The target is the anti-sigma factor antagonist from Actinoplanes, with sequence MSEQYLSVSVEQVAPAVTVLTPIGEIDRDSSPALAEAAEPPLDADGCRLIVDLSGVTFCDSAGINLLFRLHRRVAARGGAVSVAGARGIVLQALTVINMSRMLSMHPTLDEAVREATA
The binder is a nanobody, numbered, like the target, sequentially along its chain, and it starts as DVQLVESGGGLVNPGGSLRLSCAASGRTSIILVTGWFRQAPGKEREFVVAIYSGGRTEDAVSLEGRFTISRDNAKNTVYLQINSLRPEDTAVYYCASSNIYVVGQPLRPEHVNYWGQGTLVTVSS

Co-folded model of the target and the binder:
């Protein structure tokens, strides 16, 4: 039985620019926490949501589906979702599904924030 | 930059009910968890109940379901309904919010980012 551990934090780094920072593993059991954390920033029109994946060591299909659903919801409200800092097997998974065709991907959080606040 | 203001405290008879309010203002988009703690004289602040941004609630098992939390998003206000009040419920009740939560763990005081000023509930003997 794998031990699951995920923490999620939220910070507003600029007007209408919010960073979600999951740390740990995103899977079927933990992804609802990330979904819950995304709810407050989605209240704003034009929301720029950055998901910082630099602390994420595993992300399965449930996590990937969640990122896609967030993208659809934010885009429908005139906003944007981007992903920052994915690495290792998580980056490989996002590359295989060609996530960059649907939302912006950045190597670092700093780059994502600069684009969102430009 | 989150402000929490409690109201609704007062003196009640045993067996009565009371509803506390916590109005949030400021950067409410970073609130992941809003909850209530209480502190009786000479005791540590203890968890009562919490509501998560997705609507899920959690209460302290020792309170036997007498404490119910709800939320009105239009008013950015969270409510605590206290039923079947007992003298041991006498305490200062604090609204609390956090921009962090850990899967599988209850809200802890160490995770709280913002506290309200507190509102006193006194249950007469």
């Amino acid at each position: 039985m794998s031990e699951q551990y995920l923490s999620v934090s939220v910070e507003q780094v600029a007007p209408a620019v919010t960073v979600l920072t999951p740390i740990g593993e995103i899977d079927r059991d933990s992804s609802p926490a990330l979904a819950e954390a995304a709810e407050p920033p989605l209240d704003a029109d034009g929301c720029r949501l950055i998901v910082d994946l630099s602390g994420v060591t595993f992300c399965d299909s449930a996590g990937i589906n969640l990122l896609f659903r967030l993208h659809r919801r934010v885009a429908a409200r005139g906003g944007a979702v981007s992903v920052a800092g994915a690495r290792g097997i998580v980056l490989q998974a996002l590359t295989v599904i060609n996530m960059s065709r649907m939302l912006s991907m950045h190597p670092t959080l700093d780059e994502a924030v600069r684009e969102a606040t430009a | 930059d989150v402000q929490l203001v409690e109201s609704g405290g007062g003196l009640v008879n045993p067996g009565g009910s009371l509803r506390l309010s916590c109005a949030a203002s400021g950067r409410t988009s970073i609130i992941l968890v809003t909850g209530w703690f209480r502190q009786a004289p000479g005791k540590e602040r203890e968890f009562v109940v919490a509501i998560y941004s997705g609507g899920r609630t959690e209460d302290a098992v020792s309170l036997e379901g007498r404490f119910t939390i709800s939320r009105d998003n239009a008013k950015n206000t969270v409510y605590l309904q206290i039923n079947s009040l007992r003298p041991e419920d006498t305490a200062v009740y604090y609204c609390a919010s956090s921009n962090i939560y850990v899967v599988g763990q209850p809200l802890r005081p160490e995770h709280v980012n913002y506290w309200g000023q507190g509102t006193l509930v006194t249950v007469s003997s």
Every structure and binding outcome here is computed, not measured, so real experiments could disagree.

What happens to binding in the I30F + Q105R variant? It likely goes down. In the starting design, the first incumbent, I30 in CDR1 packs against the target's E11 and Q12, while Q105 in CDR3 only grazes Y5. With both mutations the model finds no placement it trusts. The old contacts don't say which change is responsible, so the incumbent stays.

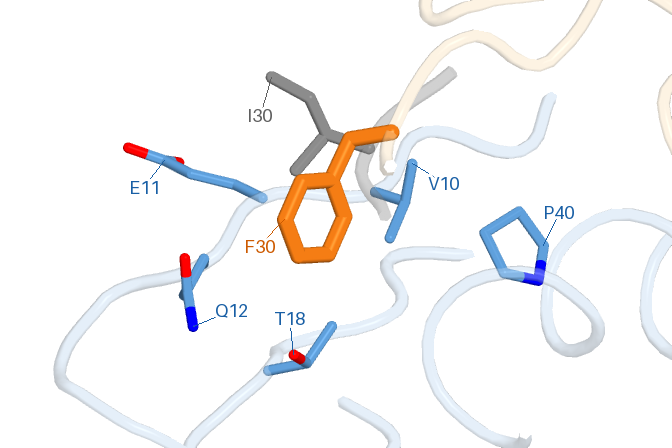
Close-up of I30F near the target's V10, E11, Q12 and P40, with the old side chain in gray, the new one in orange and the target in blue. In every panel, a dashed line is a polar contact in that particular model; some don't hold up in repeat predictions, and the text doesn't count them.

Up, down, or flat: binding after R27M + L32G + V102I? Down, and by a wide margin, in the prediction. In the incumbent, R27's side chain hydrogen-bonds to the backbone of the target's Q12, L32 packs on V10 and A37, and V102 in CDR3 packs on Y5. The variant has no reliable pose. Glycine leaves L32's greasy contact empty and methionine gives up R27's charge, either of which may hurt, but the trio can't be untangled. The incumbent is unchanged.

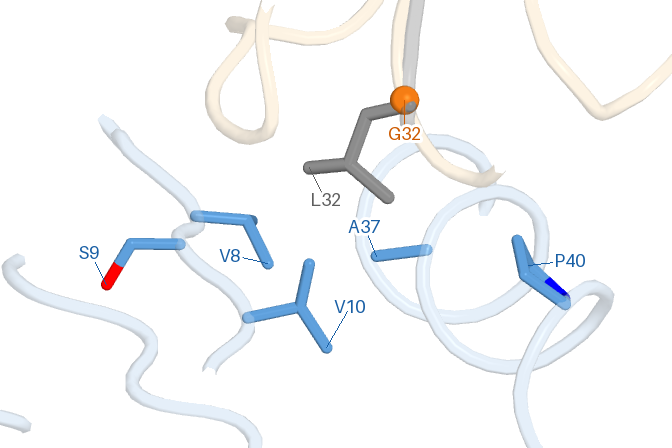
Close-up of L32G, laid onto the earlier design's pose, beside the target's V10, A37 and P40.

Could L32W + Y101L give the binder a tighter hold on the target? No, a much looser hold is predicted. L32 sits on V10 and A37. Y101, in CDR3, does more: its backbone pairs with V8, and its side chain packs on A33 and hydrogen-bonds to E36 and to A33's backbone. The candidate loses any dependable pose. Leucine cannot make those side-chain hydrogen bonds, and tryptophan may be too large for its spot, though the pair hides each one's share. The incumbent remains.

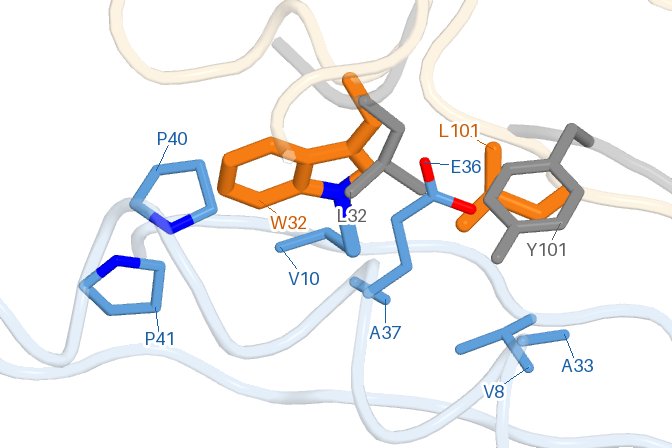
Close-up of Y101L and L32W near the target's V8, V10, A33, E36 and A37.

What happens to binding in the L32I variant? It likely goes down. This mutation stands alone, and I32 still packs on the target's V10 and A37. The losses lie elsewhere on the binder: I100 no longer packs on S9, and Y101's side chain drops its hydrogen bond to A33's backbone. Isoleucine is as greasy as leucine but branches differently, so shape may matter here. The incumbent stays.

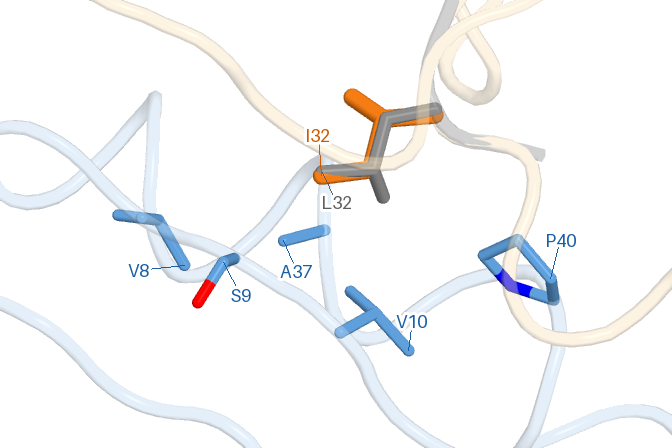
Close-up of L32I beside the target's V10, A37 and P40.

Up, down, or flat: binding after S53R + N99Q + H111Q? Up, the model predicts. In CDR2, S53 hydrogen-bonds to E36's backbone and packs on P40; R53 instead hydrogen-bonds to A37's backbone and packs on E39. In CDR3, Q99 keeps both hydrogen-bond links that N99 has to V10 and adds one to E11. Position 111 has no steady contact before or after, while the binder's R27 gains a salt bridge with E11. Positive charge near acidic residues plausibly helps, but the three mutations share the credit. All three carry forward in a new incumbent.

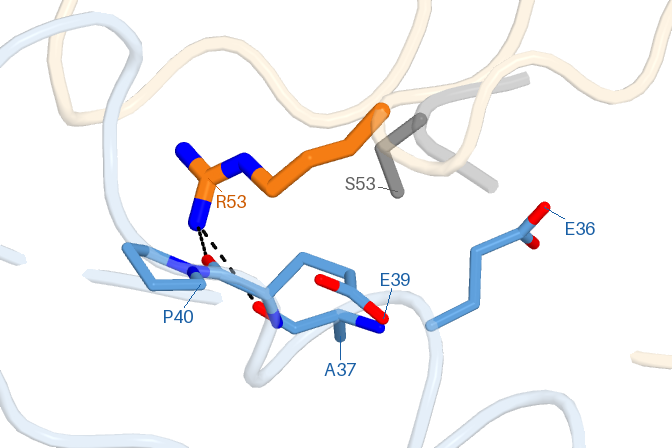
Close-up of S53R near the target's E36, A37, E39 and P40.

Could S29Q + L32W + R53Y give the binder a tighter hold on the target? No, a far looser hold is predicted. In the incumbent, S29 in CDR1 hydrogen-bonds to Q12 and packs on P41, L32 packs across V8, S9, V10 and A37, and R53 holds A37's backbone and E39. None of this survives in a pose the model trusts. Tyrosine lacks arginine's positive charge, which may cost something beside E39, but no single mutation can be blamed. The incumbent stays.

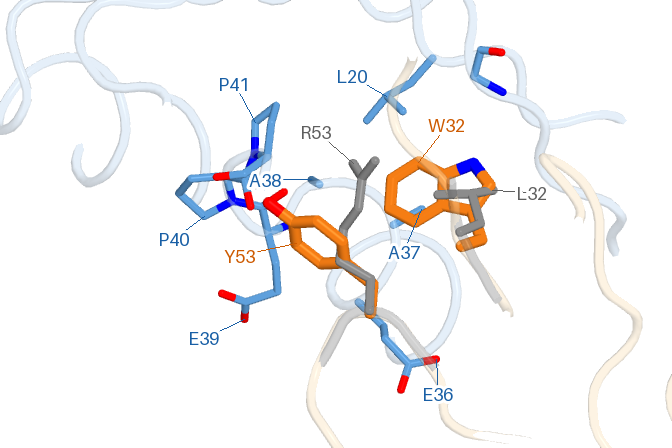
Close-up of L32W and R53Y, laid onto the earlier design's pose, near the target's V10, E36, A37, E39 and P40.

What happens to binding in the Y52F + Y101K variant? It likely goes down a long way. Y52 in CDR2 packs on the target's E36, and Y101 packs on A33 and hydrogen-bonds to E36 and to A33's backbone. The variant's placement is unreliable. Lysine could in principle attract E36, but it lacks the tyrosine ring, which may matter more against A33. With Y52F alongside, that remains a guess, and the incumbent holds.

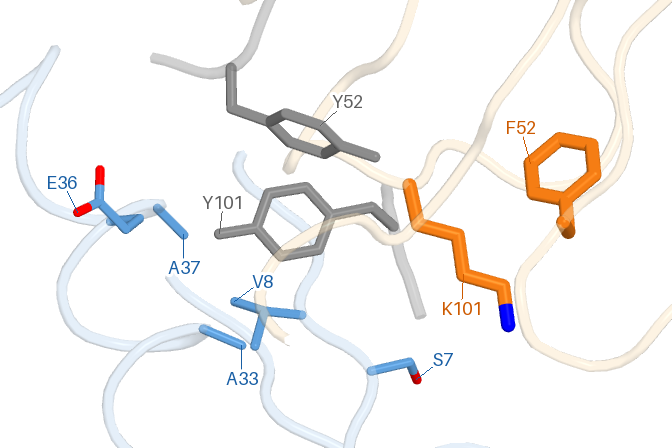
Close-up of Y101K and Y52F near the target's V8, A33, E36 and A37.

Up, down, or flat: binding after L32Y + Q99F? Down, and steeply, in the prediction. L32 packs on V8, S9, V10 and A37; Q99 hydrogen-bonds to V10's backbone and to E11. Afterwards no pose is convincing. Phenylalanine's side chain cannot hydrogen-bond, and tyrosine brings a bulkier, more polar group to a greasy spot. Either could be the trouble. The incumbent is kept.

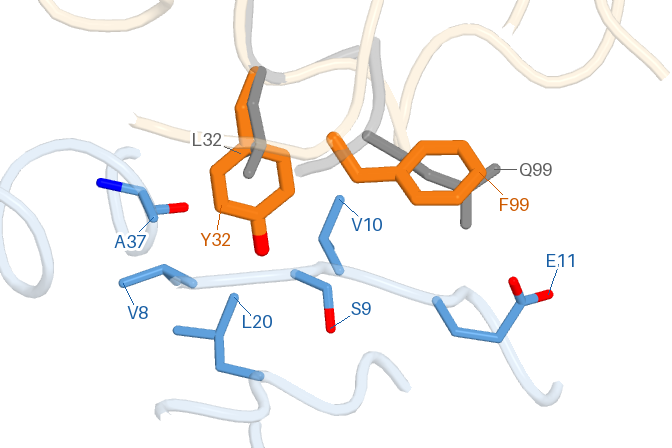
Close-up of L32Y and Q99F, laid onto the earlier design's pose, near the target's V8, S9, V10, E11 and A37.

Could L32R give the binder a tighter hold on the target? No, a much looser hold is expected. This time position 32 changes alone. Leucine's packing on V8, S9, V10 and A37 gives way to a variant with no trustworthy pose. A charged side chain is probably a poor match for the greasy V10 and A37. The incumbent stays.

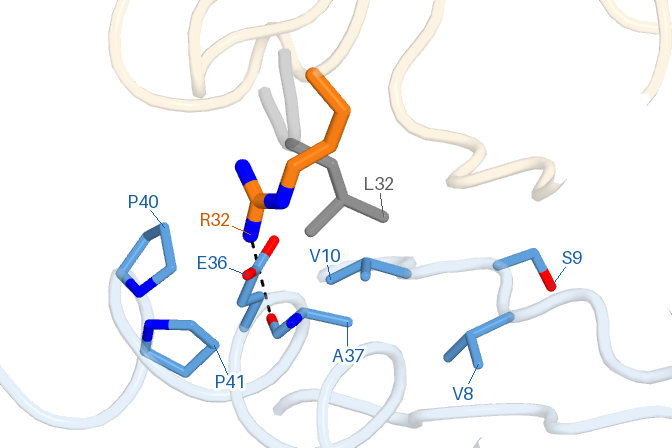
Close-up of L32R near the target's V8, V10, E36, A37 and P40.

What happens to binding in the V33T + L107I variant? It likely goes up, by a large step. Neither V33 in CDR1 nor L107 in CDR3 has a steady target contact, and afterwards only I107 grazes Q4. Elsewhere, R53 gains packing on P40, Y101 gains packing on E36, and V103's backbone pairs with Y5. Against that, R27 loses its salt bridge with E11, L32 its packing on S9, and R53 its hydrogen bond to A37's backbone. Such mixed changes don't explain so large a gain. Both mutations join the new incumbent.

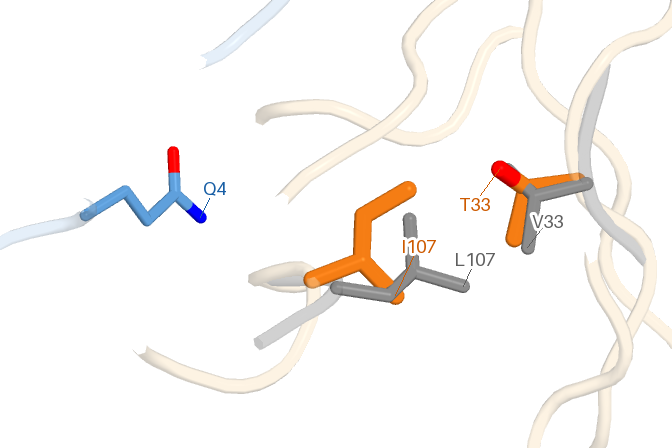
Close-up of L107I and V33T near the target's Q4, with the old binder laid onto the new pose.

Up, down, or flat: binding after S29G + Q99N? Down, and far down, by prediction. S29 only grazes P40, and G29 touches nothing steadily. N99 keeps the same hydrogen-bond links to V10 that Q99 has. L32 and R53 even gain contacts, with S9 and A37. The losses fall further along CDR3, where V103 lets go of Y5, and P106 and Q111 both let go of Q4. Losing that edge fits the direction, though why these mutations disturb it is unclear. The incumbent stays.

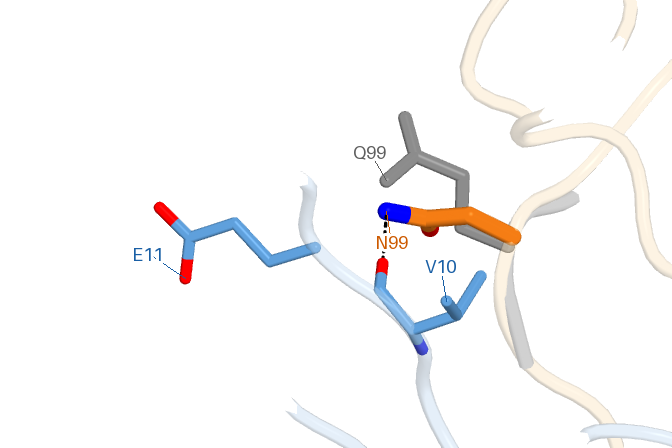
Close-up of Q99N near the target's V10 and E11.

Could Y101G give the binder a tighter hold on the target? No, a far looser hold is predicted. Alone, this mutation leaves the backbone pairing with V8 intact but strips away the packing on A33 and E36 and the hydrogen bond to E36. New packing by R53 on E36 and by V102 on S7 doesn't make up for it. Glycine has no side chain to cover that surface, the likely reason. The incumbent holds.

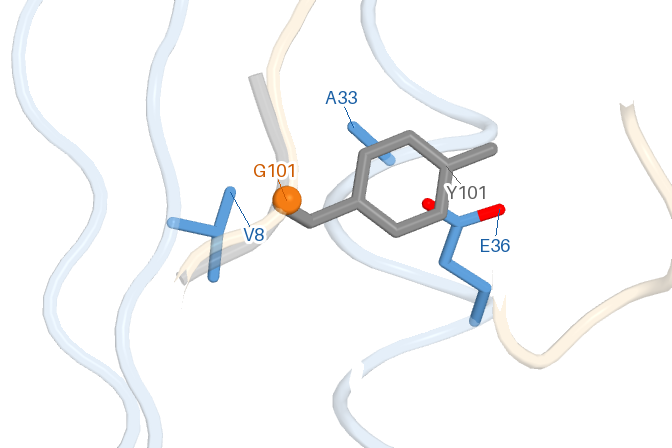
Close-up of Y101G near the target's V8, A33 and E36.

What happens to binding in the R108K + Q111R variant? It likely goes down sharply. R108 merely grazes Q4, but Q111 hydrogen-bonds to it, and R111 does not. V103's pairing with Y5 and P106's backbone hydrogen bond to Q4 vanish too. Three polar contacts appear elsewhere: S29 with Q12, R53 with A37's backbone, and R56 with E36. The CDR3 losses seem to outweigh them, though the two mutations can't be separated. The incumbent stays.

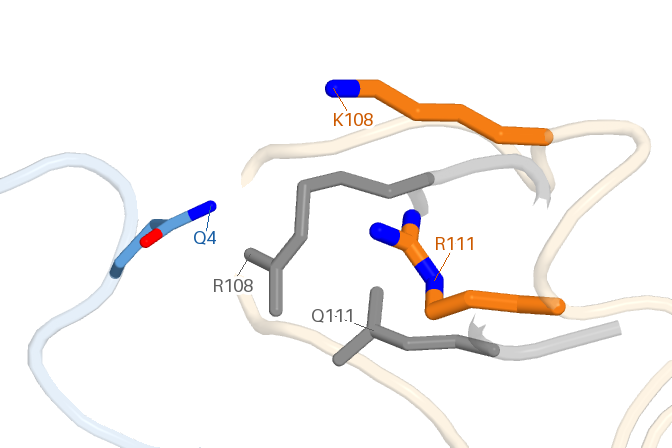
Close-up of Q111R and R108K near the target's Q4.

Up, down, or flat: binding after I30F? Up, according to the model. I30 barely meets V10 in this incumbent, whereas F30 packs on V10, Q12 and P40. L32 also reaches P40, and R53 forms a salt bridge with E36, while Y101 gives up its hydrogen bond to E36. A larger aromatic side chain probably covers more of this surface. The same mutation lost earlier, but beside Q105R and in a different background. Here it carries forward.

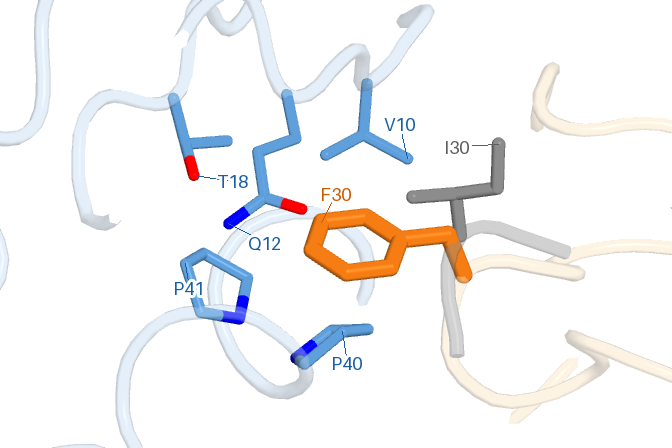
Close-up of I30F near the target's V10, Q12 and P40.

Could Y101I + V103I give the binder a tighter hold on the target? No, the hold is predicted to stay about the same. I101 keeps the backbone pairing with V8 and the packing on A33 and E36, and adds packing on V8. I103 keeps its backbone pairing with Y5 and L6, trading packing on L6 for A33. R53's salt bridge with E36 goes, while G54's backbone gains a hydrogen bond to E36. Bulky greasy side chains seem able to fill both positions. With no gain, the incumbent stays.

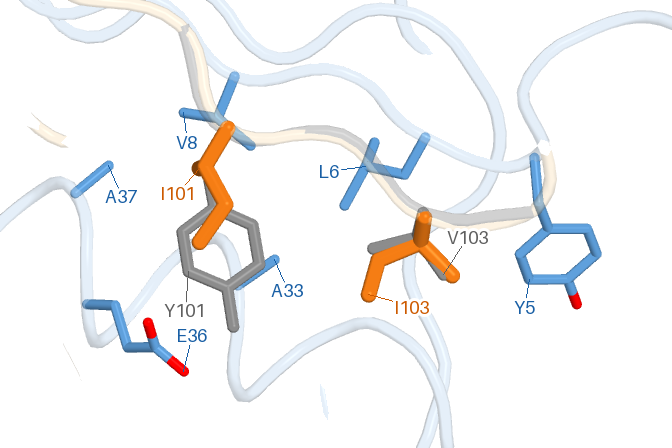
Close-up of Y101I and V103I near the target's Y5, L6, V8, A33 and E36.

What happens to binding in the G54V + R108P variant? It likely goes down a long way. G54 in CDR2 only grazes E36, and R108 only grazes Q4, yet the variant has no dependable pose. Both replacements are stiffer than what they replace, which may upset the loops, but the lost contacts are too slight to show it. The incumbent remains.

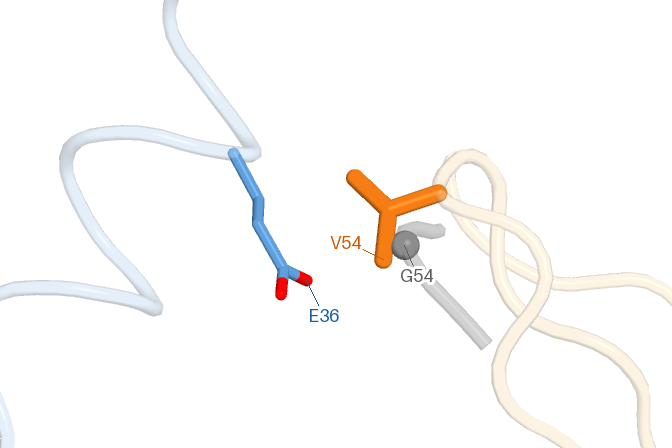
Close-up of G54V near the target's E36.

Up, down, or flat: binding after F30G + Q111N? Down, and heavily, in the prediction. F30 packs on V10, Q12 and P40, and Q111 hydrogen-bonds to Q4. The variant's pose can't be trusted. Glycine removes the whole aromatic ring, a plausible cause, though the shorter N111 may contribute. The incumbent is unchanged.

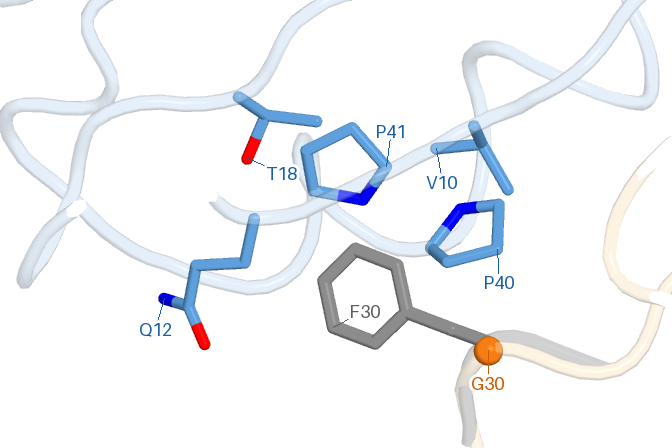
Close-up of F30G, laid onto the earlier design's pose, near the target's V10, Q12 and P40.

Could P106D + R108Y give the binder a tighter hold on the target? No, a looser hold is predicted. Locally things look fine: D106 keeps the backbone hydrogen bond to Q4, and Y108 packs on Q4 and hydrogen-bonds to S2's backbone. R53's salt bridge with E36 is lost, but it also went in the Y101I + V103I candidate, which held level. The contacts therefore leave this drop unexplained, and the incumbent stays.

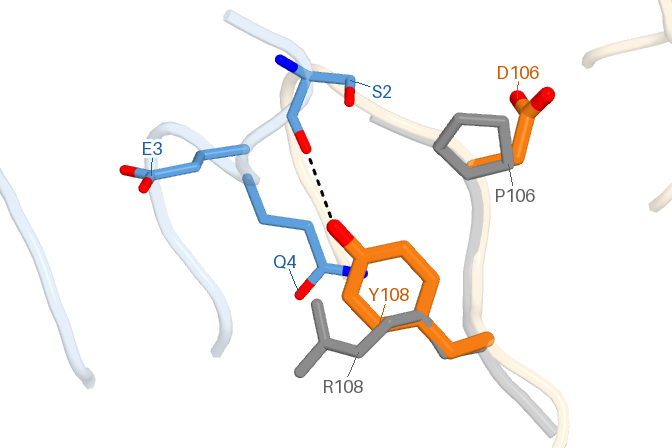
Close-up of R108Y and P106D near the target's S2, E3 and Q4.

The best design overall is thus the incumbent set by I30F. It carries I30F, V33T, S53R, N99Q, L107I and H111Q, and is predicted to bind far better than the start: DVQLVESGGGLVNPGGSLRLSCAASGRTSFILTTGWFRQAPGKEREFVVAIYRGGRTEDAVSLEGRFTISRDNAKNTVYLQINSLRPEDTAVYYCASSQIYVVGQPIRPEQVNYWGQGTLVTVSS

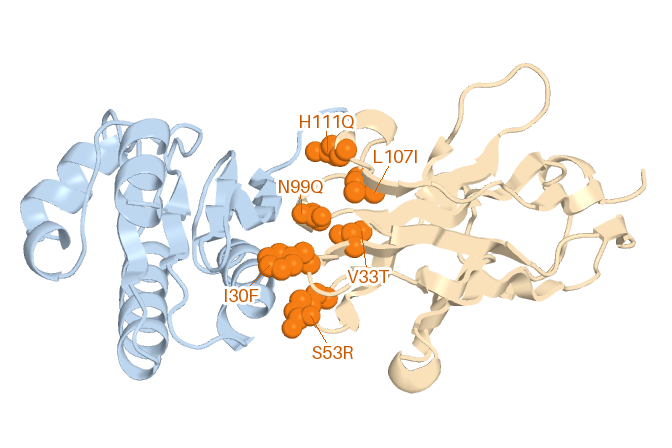
The whole complex, with the target in pale blue, the binder in pale orange and the side chains that differ from the start as orange spheres.

What do the predictions favor against this target? At position 32, leucine, packed on V10, A37 and P40. Isoleucine and arginine each lose on their own, and glycine, tryptophan and tyrosine all lose in company. At position 30, a large aromatic such as phenylalanine suits V10, Q12 and P40, at least in the later background.

Position 101 needs a side chain with some bulk over A33 and E36. Glycine alone fails badly, while isoleucine holds level when paired with V103I. Leucine and lysine fail there, but only in combinations. Position 103 accepts valine or, in that same pair, isoleucine, with its backbone pairing along Y5 and L6.

Near the acidic E36, arginine at 53 looks favorable, though it arrived with two other mutations. Glutamine at 99, linked to V10, and glutamine at 111, bonded to Q4, are the best choices seen, but every test of them came with partners. V33T and L107I helped together for reasons the contacts don't show.

What to avoid: charge or a change of shape at 32, and an empty glycine at 101. More tentatively, avoid glycine at 30, and leave G54, P106 and R108 alone, since the changes tried there lost, always in combination.